The binder covers a surface of a bacterial FeS cluster biogenesis domain-containing protein where a helix near the amino terminus lies beside a patch of strands and loops. It is a nanobody, and it meets this surface with its three binding loops, CDR1, CDR2 and CDR3. All structures and effects on binding described here are computed, and none has been tested experimentally.

Target sequence: MSIEEVEKQIQVINTYLSKCLWMDFEFIRMDGGDIVIAGRIDTSYDEFAINIEFGTPFYISSLLSWHLDDSKLFIKLIVGEEKQKIDDEYQIEKGNYIFTINAEGFGTAPIVIASKNIKVEIVNQNPF

Starting nanobody: EVQLVESGGGVVQPGRSLRLSCAASGFTFSDHYMHWVRQAPGKGLEWIGNIYLSGVTDYNPSLKSLVTISRDDSTNTLYLQMNSLRAEDTAIYYCAREDPSLFSFDFLEQLDSWGKGTLVTVSS

Predicted complex (target, then binder):
Amino acid sequence: MSIEEVEKQIQVINTYLSKCLWMDFEFIRMDGGDIVIAGRIDTSYDEFAINIEFGTPFYISSLLSWHLDDSKLFIKLIVGEEKQKIDDEYQIEKGNYIFTINAEGFGTAPIVIASKNIKVEIVNQNPF
Amino acid sequence: EVQLVESGGGVVQPGRSLRLSCAASGFTFSDHYMHWVRQAPGKGLEWIGNIYLSGVTDYNPSLKSLVTISRDDSTNTLYLQMNSLRAEDTAIYYCAREDPSLFSFDFLEQLDSWGKGTLVTVSS
Repeated sequence: MSIEEVEKQIQVINTYLSKCLWMDFEFIRMDGGDIVIAGRIDTSYDEFAINIEFGTPFYISSLLSWHLDDSKLFIKLIVGEEKQKIDDEYQIEKGNYIFTINAEGFGTAPIVIASKNIKVEIVNQNPF
Repeated sequence: EVQLVESGGGVVQPGRSLRLSCAASGFTFSDHYMHWVRQAPGKGLEWIGNIYLSGVTDYNPSLKSLVTISRDDSTNTLYLQMNSLRAEDTAIYYCAREDPSLFSFDFLEQLDSWGKGTLVTVSS
């Protein structure tokens, strides 16, 4: 997956979530092919509002569930020298992108995922 | 040493267009997200937008129709195109580099290096 395609997915995710007052995130799938994080407005809804798929995942360090921090961007791509440091430290295979995800109540992003692909599906276009 | 030098500011008439440049040195420009920020007289800092490594851009919604950010990695140069300038666009315009090591995502807190700015005055 090209960096342009990855950056476009990140832009879509952050643009959508910047308009949300709250969202509860959890993992809905973790298997050998992907990791899927889904956001729900609250537990009274059966339907998720947004699904984020990390394809061909290599590494994860995460909470099991968390709340959106509406004061900050949700997801960031780690680039440059910092990416190289993380690749070396965690022995991340070449071809992976490194994502960090912010969560309410944390000063620094508590979630790190390395994968070769990322794809967003926006299920509810107007959650608020 | 990281250096960012803005140019292209000056006095322009309302309704005109202006292109600002930011010359970058002392780091690998192509590996960094870059930002434009402005400060009008007596006001706080206002984020204009950013540009990703691939050229994907985000803009302040209030400015999105007026500005275009671009980059040229072969010349280590960041650009801000401004159209249909108004008196309220009078400001010092800063180029800034995003710190890739920060996990916090407040745009202004993430900026680790700033230029000295270039003054744009929109006046008849």

Residues are numbered sequentially along each chain, not by an antibody scheme. Each design makes replacements in the best nanobody so far, called the working design, and is compared with it.

## Design 1: Tyr33Val

Tyr33 in CDR1 hydrogen-bonds to target Glu7 and rests against Glu7 and Val79. With Tyr33Val, predicted binding is worse. Valine makes no lasting contact, probably because it is too short to span these two residues and has no hydroxyl for the carboxylate.

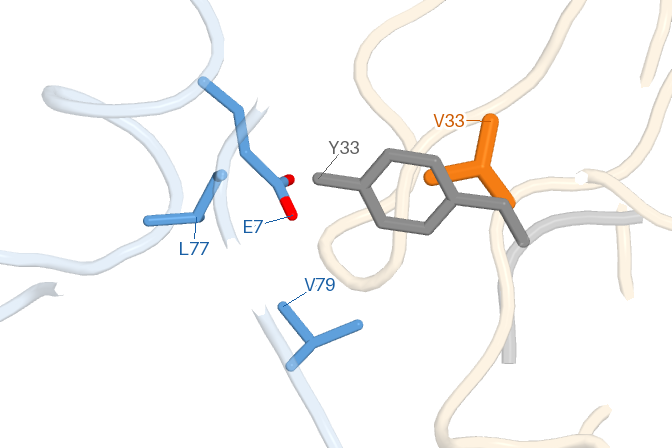
Tyr33Val beside target Glu7, Leu77 and Val79, with the old side chain gray, the new one orange and target residues blue. In every panel, a dashed line is a polar contact in that particular model; the text goes by what most predictions agree on, which may be fewer bonds.

## Design 2: Tyr52Arg

Tyr52 in CDR2 lies against target Glu7. Swapping in Tyr52Arg is expected to leave a far weaker binder, and no reliable bound arrangement emerges. Although arginine could pair with glutamate, the flat ring may matter more here than a complementary charge.

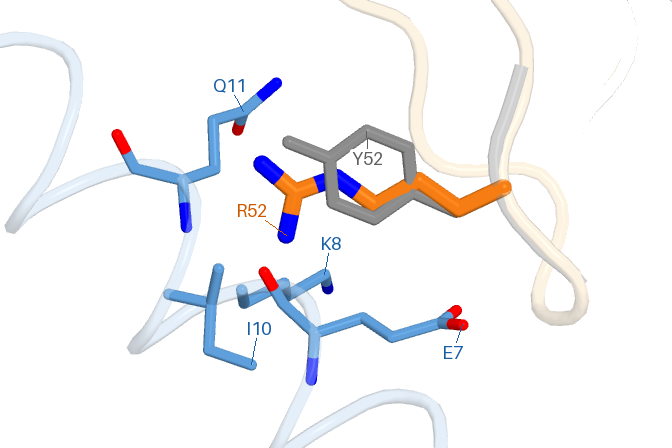
Tyr52Arg, overlaid on the working design's pose, near target Glu7, Lys8, Ile10 and Gln11.

## Design 3: Asp31Ile and Glu98Asp

Asp31 in CDR1 touches target Gly80, while Glu98 in CDR3 forms a salt bridge with target Lys76. Together, Asp31Ile and Glu98Asp sharply diminish predicted affinity. The nanobody cannot be placed with confidence. A shorter acid may miss the lysine, or isoleucine may fit poorly, but the two effects cannot be separated.

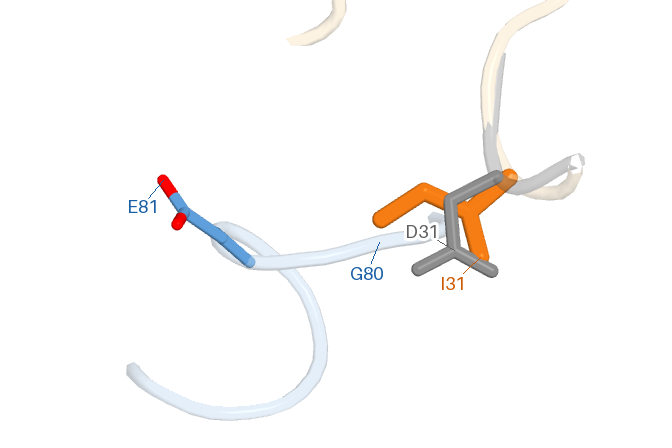
Asp31Ile, overlaid on the working design's pose, near target Gly80 and Glu81.

## Design 4: Leu53Lys

Leu53 in CDR2 nestles against target Ile3 and Val79, and its backbone hydrogen-bonds to Glu7. The Leu53Lys variant is computed to bind worse. Lysine keeps these contacts, so the likely cost lies in bringing a charge next to two hydrophobic side chains.

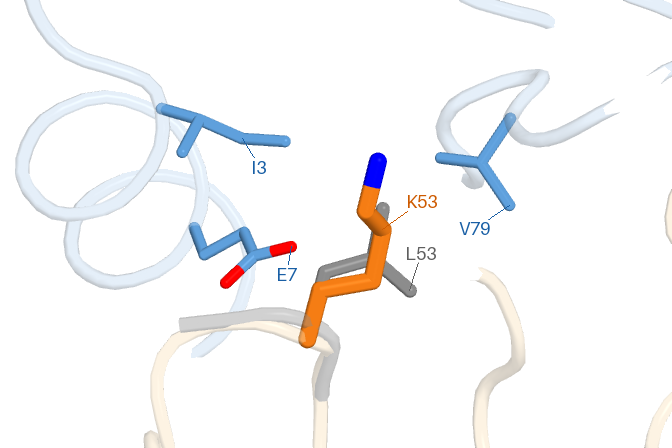
Leu53Lys with target Ile3, Glu7 and Val79.

## Design 5: Ser54Tyr

Ser54 in CDR2 touches target Glu4 and hydrogen-bonds to Glu7 through both backbone and hydroxyl. Ser54Tyr is predicted to give a much weaker binder. Its position on the target is uncertain, plausibly because a large ring cannot fit where serine sits close against the helix.

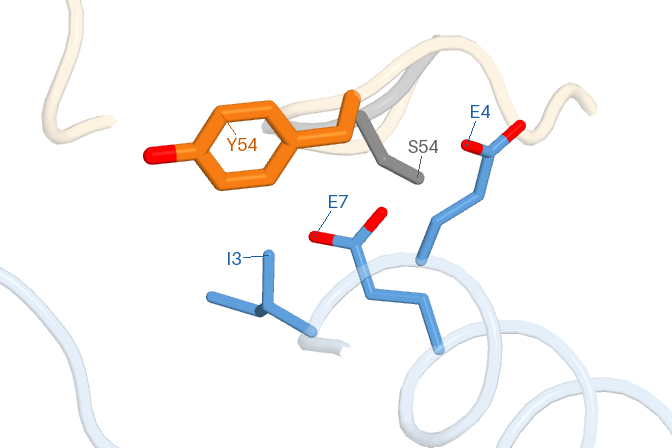
Ser54Tyr with target Ile3, Glu4 and Glu7.

## Design 6: Tyr33Thr

Tyr33Thr puts a small hydroxyl-bearing residue in place of the ring that meets target Glu7 and Val79. Modeled affinity falls. Like valine, threonine holds no steady contact, and the salt bridge from Glu98 to target Lys76 also disappears. A hydroxyl seems insufficient without the reach of the ring.

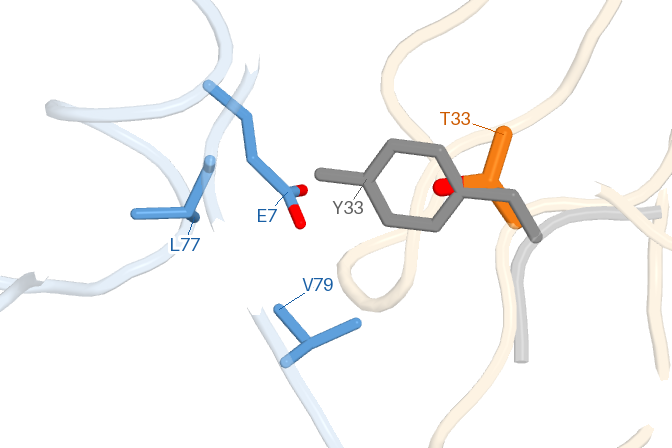
Tyr33Thr with target Glu7, Leu77 and Val79.

## Design 7: Pro100Ser and Phe107Tyr

In CDR3, Pro100 only grazes target Lys76, Ile78, Val79 and Glu82, while Phe107 leans on target Leu73. With Pro100Ser and Phe107Tyr, predicted binding is better, and this becomes the working design.

Ser100 settles against target Val79 and hydrogen-bonds to its backbone, while Tyr107 reaches target Lys72 as well as Leu73. Serine offers hydrogen-bond donors that proline lacks, though either replacement could account for the gain.

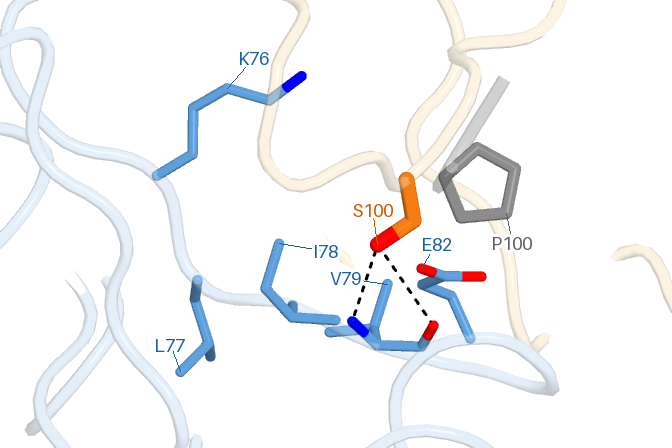
Pro100Ser with target Lys76, Ile78, Val79 and Glu82.

## Design 8: Tyr33Pro and Asp106Arg

Tyr33 bridges target Glu7 and Val79, whereas Asp106 in CDR3 merely brushes target Lys72. Introducing Tyr33Pro and Asp106Arg is expected to leave a far weaker binder. Pro33 scarcely reaches Val79, Arg106 finds no stable partner, and the binder loses its Glu98 salt bridge and Ser100 hydrogen bond. Removing the tyrosine probably contributes, as before, but arginine may add to the damage.

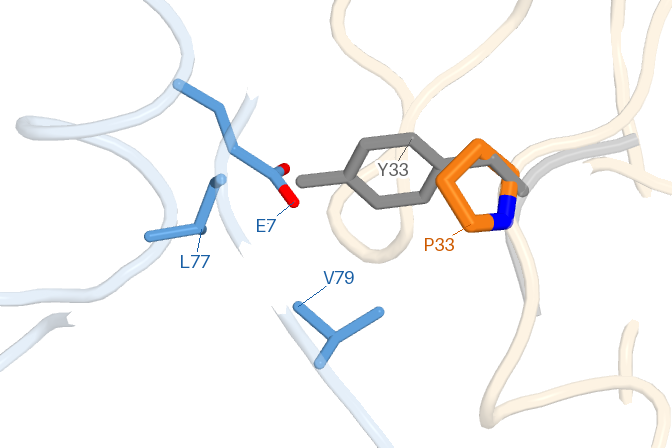
Tyr33Pro with target Glu7, Leu77 and Val79.

## Design 9: Ser104His

Ser104 in CDR3 hydrogen-bonds through its backbone to target Lys76. Ser104His leaves predicted affinity about the same and is not retained. The bond persists, as is reasonable for an interaction that does not use the replaced side chain.

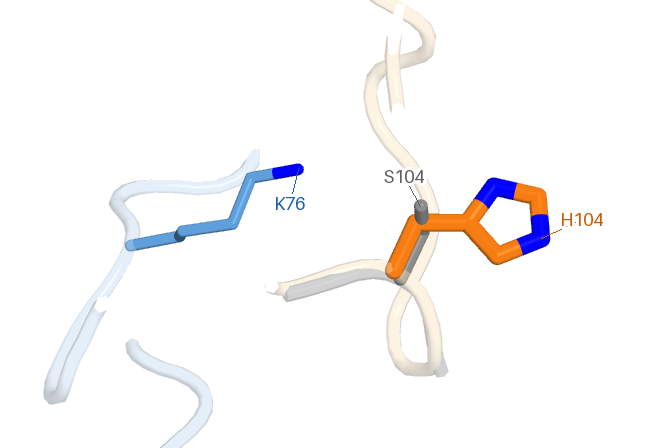
Ser104His with target Lys76.

## Design 10: Ser100Arg and Asp106Gln

Ser100 bonds to the backbone of target Val79, and Asp106 lightly touches target Lys72. With Ser100Arg and Asp106Gln, computed binding is far worse. Yet Arg100 keeps the bond and adds contact with target Gly80, while Gln106 lies against Lys72. The contacts do not explain this loss.

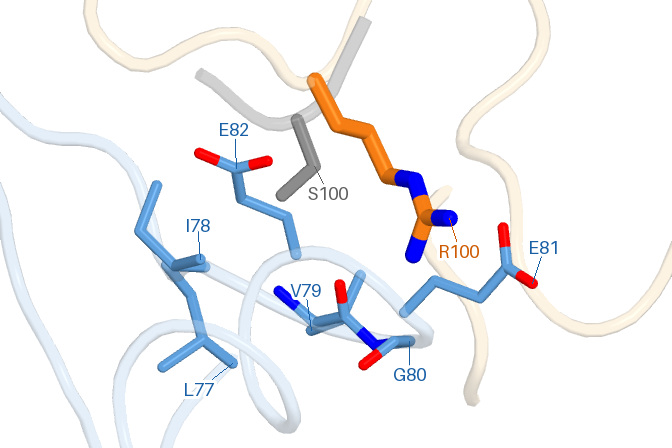
Ser100Arg with target Ile78, Val79, Gly80 and Glu82.

## Design 11: Asp31Asn and Tyr107Phe

Asp31 rests on target Gly80, and Tyr107 on target Lys72 and Leu73. Asp31Asn with the reversion Tyr107Phe is predicted to make a weaker binder. Asn31 still meets Gly80, but Phe107 loses Lys72 and Ser100 loses its hydrogen bond. This suggests a useful role for the tyrosine hydroxyl, although removing the charge of Asp31 may also matter.

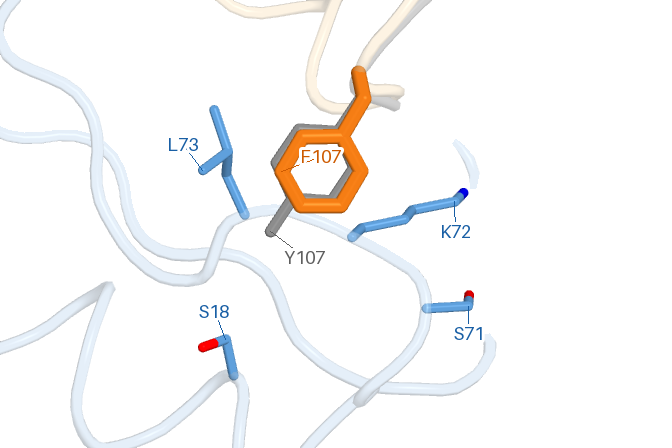
Tyr107Phe with target Ser18, Ser71, Lys72 and Leu73.

## Design 12: Leu102Tyr

Leu102 in CDR3 contacts target Ile78, Ile86 and Thr100, with a backbone hydrogen bond to the last. Leu102Tyr leaves modeled affinity essentially intact and is not adopted. The ring still covers Ile78 and Thr100, which may offset the hydrogen bonds lost here and at binder Asp99 and Ser100.

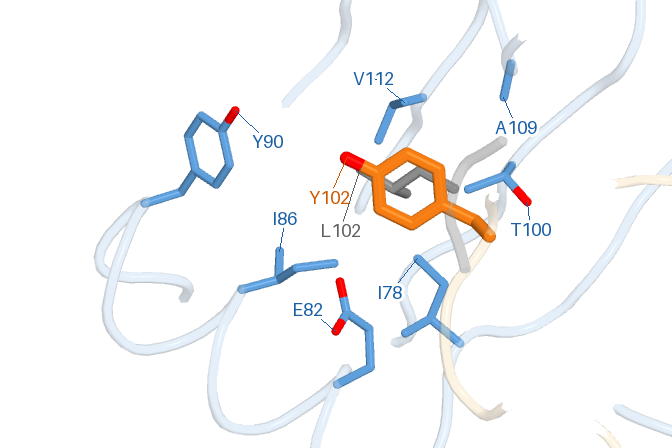
Leu102Tyr with target Ile78, Ile86 and Thr100.

## Design 13: Phe103Leu

Phe103 in CDR3 sits against target Pro110. The Phe103Leu variant is computed to bind better and becomes the working design.

Leu103 itself has no persistent contact. Instead, Ser100 gains target Ile78 and Glu82, and Ser101 also meets Glu82, while Leu102 leaves target Ile78 and Ile86. The benefit appears indirect, with the smaller side chain perhaps letting the loop settle differently.

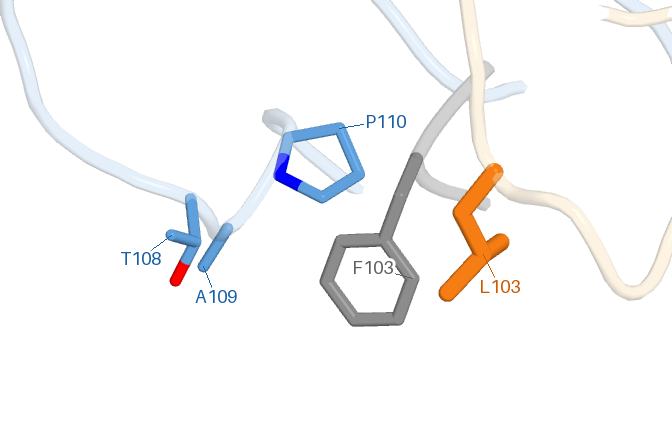
Phe103Leu with target Thr108, Ala109 and Pro110.

## Design 14: Val56Ile and Gln110Met

Val56 in CDR2 lies along target Glu7, Lys8 and Gln11, and Gln110 in CDR3 hydrogen-bonds to target Lys76. Swapping in Val56Ile and Gln110Met is expected to give an equally good binder, and neither is kept. Ile56 touches the same helix residues, while Met110 trades the hydrogen bond for packing against target Leu73 and Lys76, possibly an even exchange.

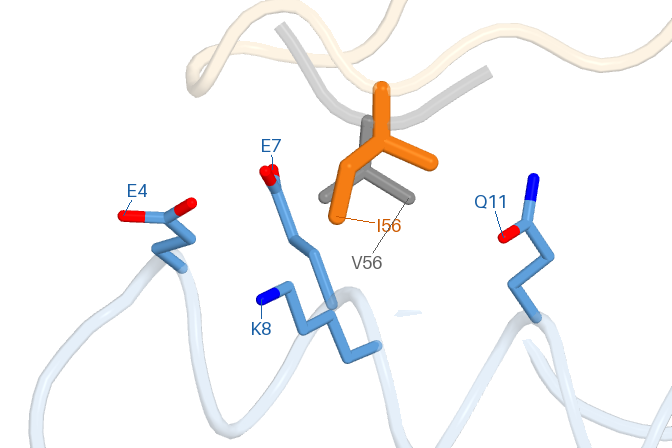
Val56Ile with target Glu4, Glu7, Lys8 and Gln11.

## Design 15: Val56Ile and Asp112Gly

Val56Ile, facing the target helix, is now paired with Asp112Gly at a CDR3 position with no steady target contact. Predicted affinity is about unchanged, and the working design stands. Ile56 keeps target Glu7 and Lys8 but loses Gln11, and Gly112 remains unengaged. In both pairings, the extra carbon of isoleucine appears tolerated.

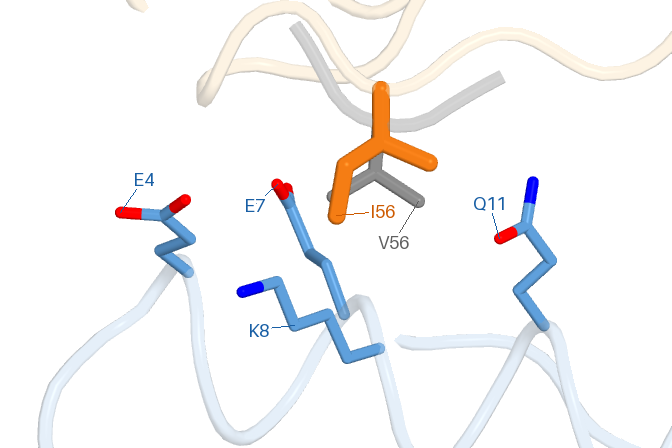
Val56Ile beside target Glu4, Glu7, Lys8 and Gln11.

## Design 16: Leu53Tyr and Phe105Leu

Leu53 meets target Ile3 and Val79. Phe105 in CDR3 lies among target Leu73, Phe74, Lys76, Thr100, Ile101, Asn102 and Pro110, sharing a backbone hydrogen bond with Leu73. With Leu53Tyr and Phe105Leu, computed binding is far worse, and the modeled complex is unreliable. Tyrosine may crowd one site, leucine may underfill the other, or both.

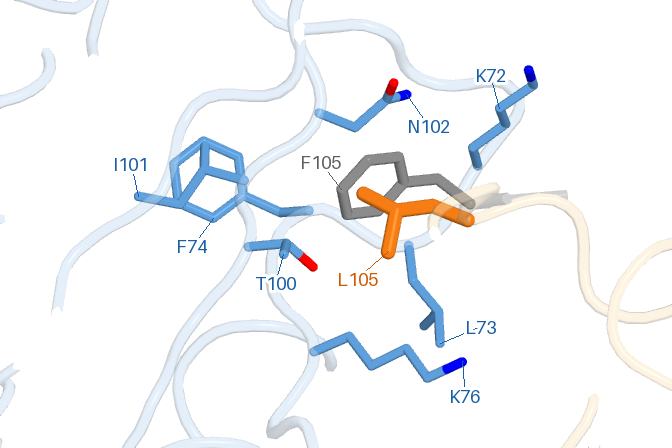
Phe105Leu with target Leu73, Phe74, Lys76, Thr100 and Asn102.

## Design 17: Gln110Trp

Gln110Trp replaces the amide that hydrogen-bonds to target Lys76. It is predicted to leave a much weaker binder. Trp110 presses against target Leu73 and Lys76, while Tyr52 and Asp58 lose their packing on target Gln11, and Ser100 on target Ile78. Methionine gives up the same bond without evident cost in design 14, so the bulky, rigid ring is the likelier cause.

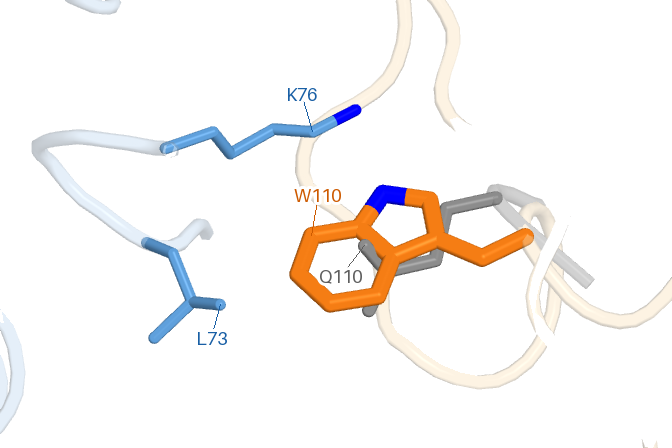
Gln110Trp with target Leu73 and Lys76.

## What the target favors

The best design overall is design 13, which carries Pro100Ser, Phe103Leu and Phe107Tyr. It is predicted to bind far better than the starting nanobody, and its interface is modeled with confidence.

Final nanobody: EVQLVESGGGVVQPGRSLRLSCAASGFTFSDHYMHWVRQAPGKGLEWIGNIYLSGVTDYNPSLKSLVTISRDDSTNTLYLQMNSLRAEDTAIYYCAREDSSLLSFDYLEQLDSWGKGTLVTVSS

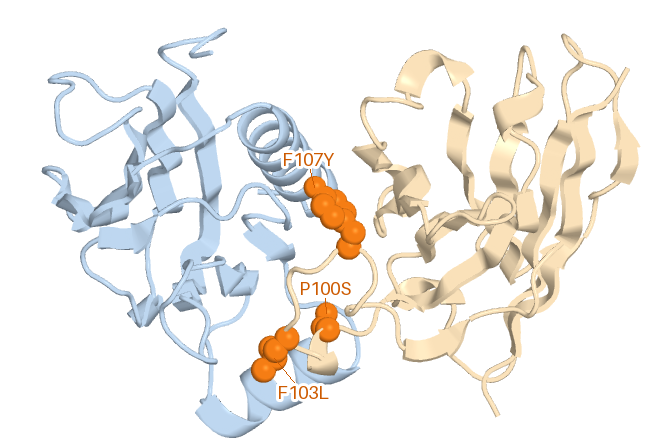
The whole final complex, with the target pale blue, the binder pale orange and side chains that differ from the start as orange spheres.

At the helix, the predictions favor surrounding target Glu7 with tyrosines at binder positions 33 and 52 and a small hydrogen-bonding serine at 54. A nonpolar leucine at 53 suits target Ile3 and Val79.

Across the strands and loops, they favor a CDR3 in which Glu98, Gln110 and the backbone of residue 104 engage target Lys76, and the aromatic Phe105 packs broadly, although Glu98 and Phe105 are never replaced alone. The predicted gains come with serine at binder position 100 and tyrosine at 107 together, and with the smaller leucine at 103. Binder positions 56, 102, 104 and 112 accept the replacements tried without apparent benefit.

The predictions argue against short side chains at binder position 33, positive charge at 52 or 53, and large rings at 54 or 110. They also disfavor Arg100 combined with Gln106, a pair that touches more of the target yet is expected to bind far less well.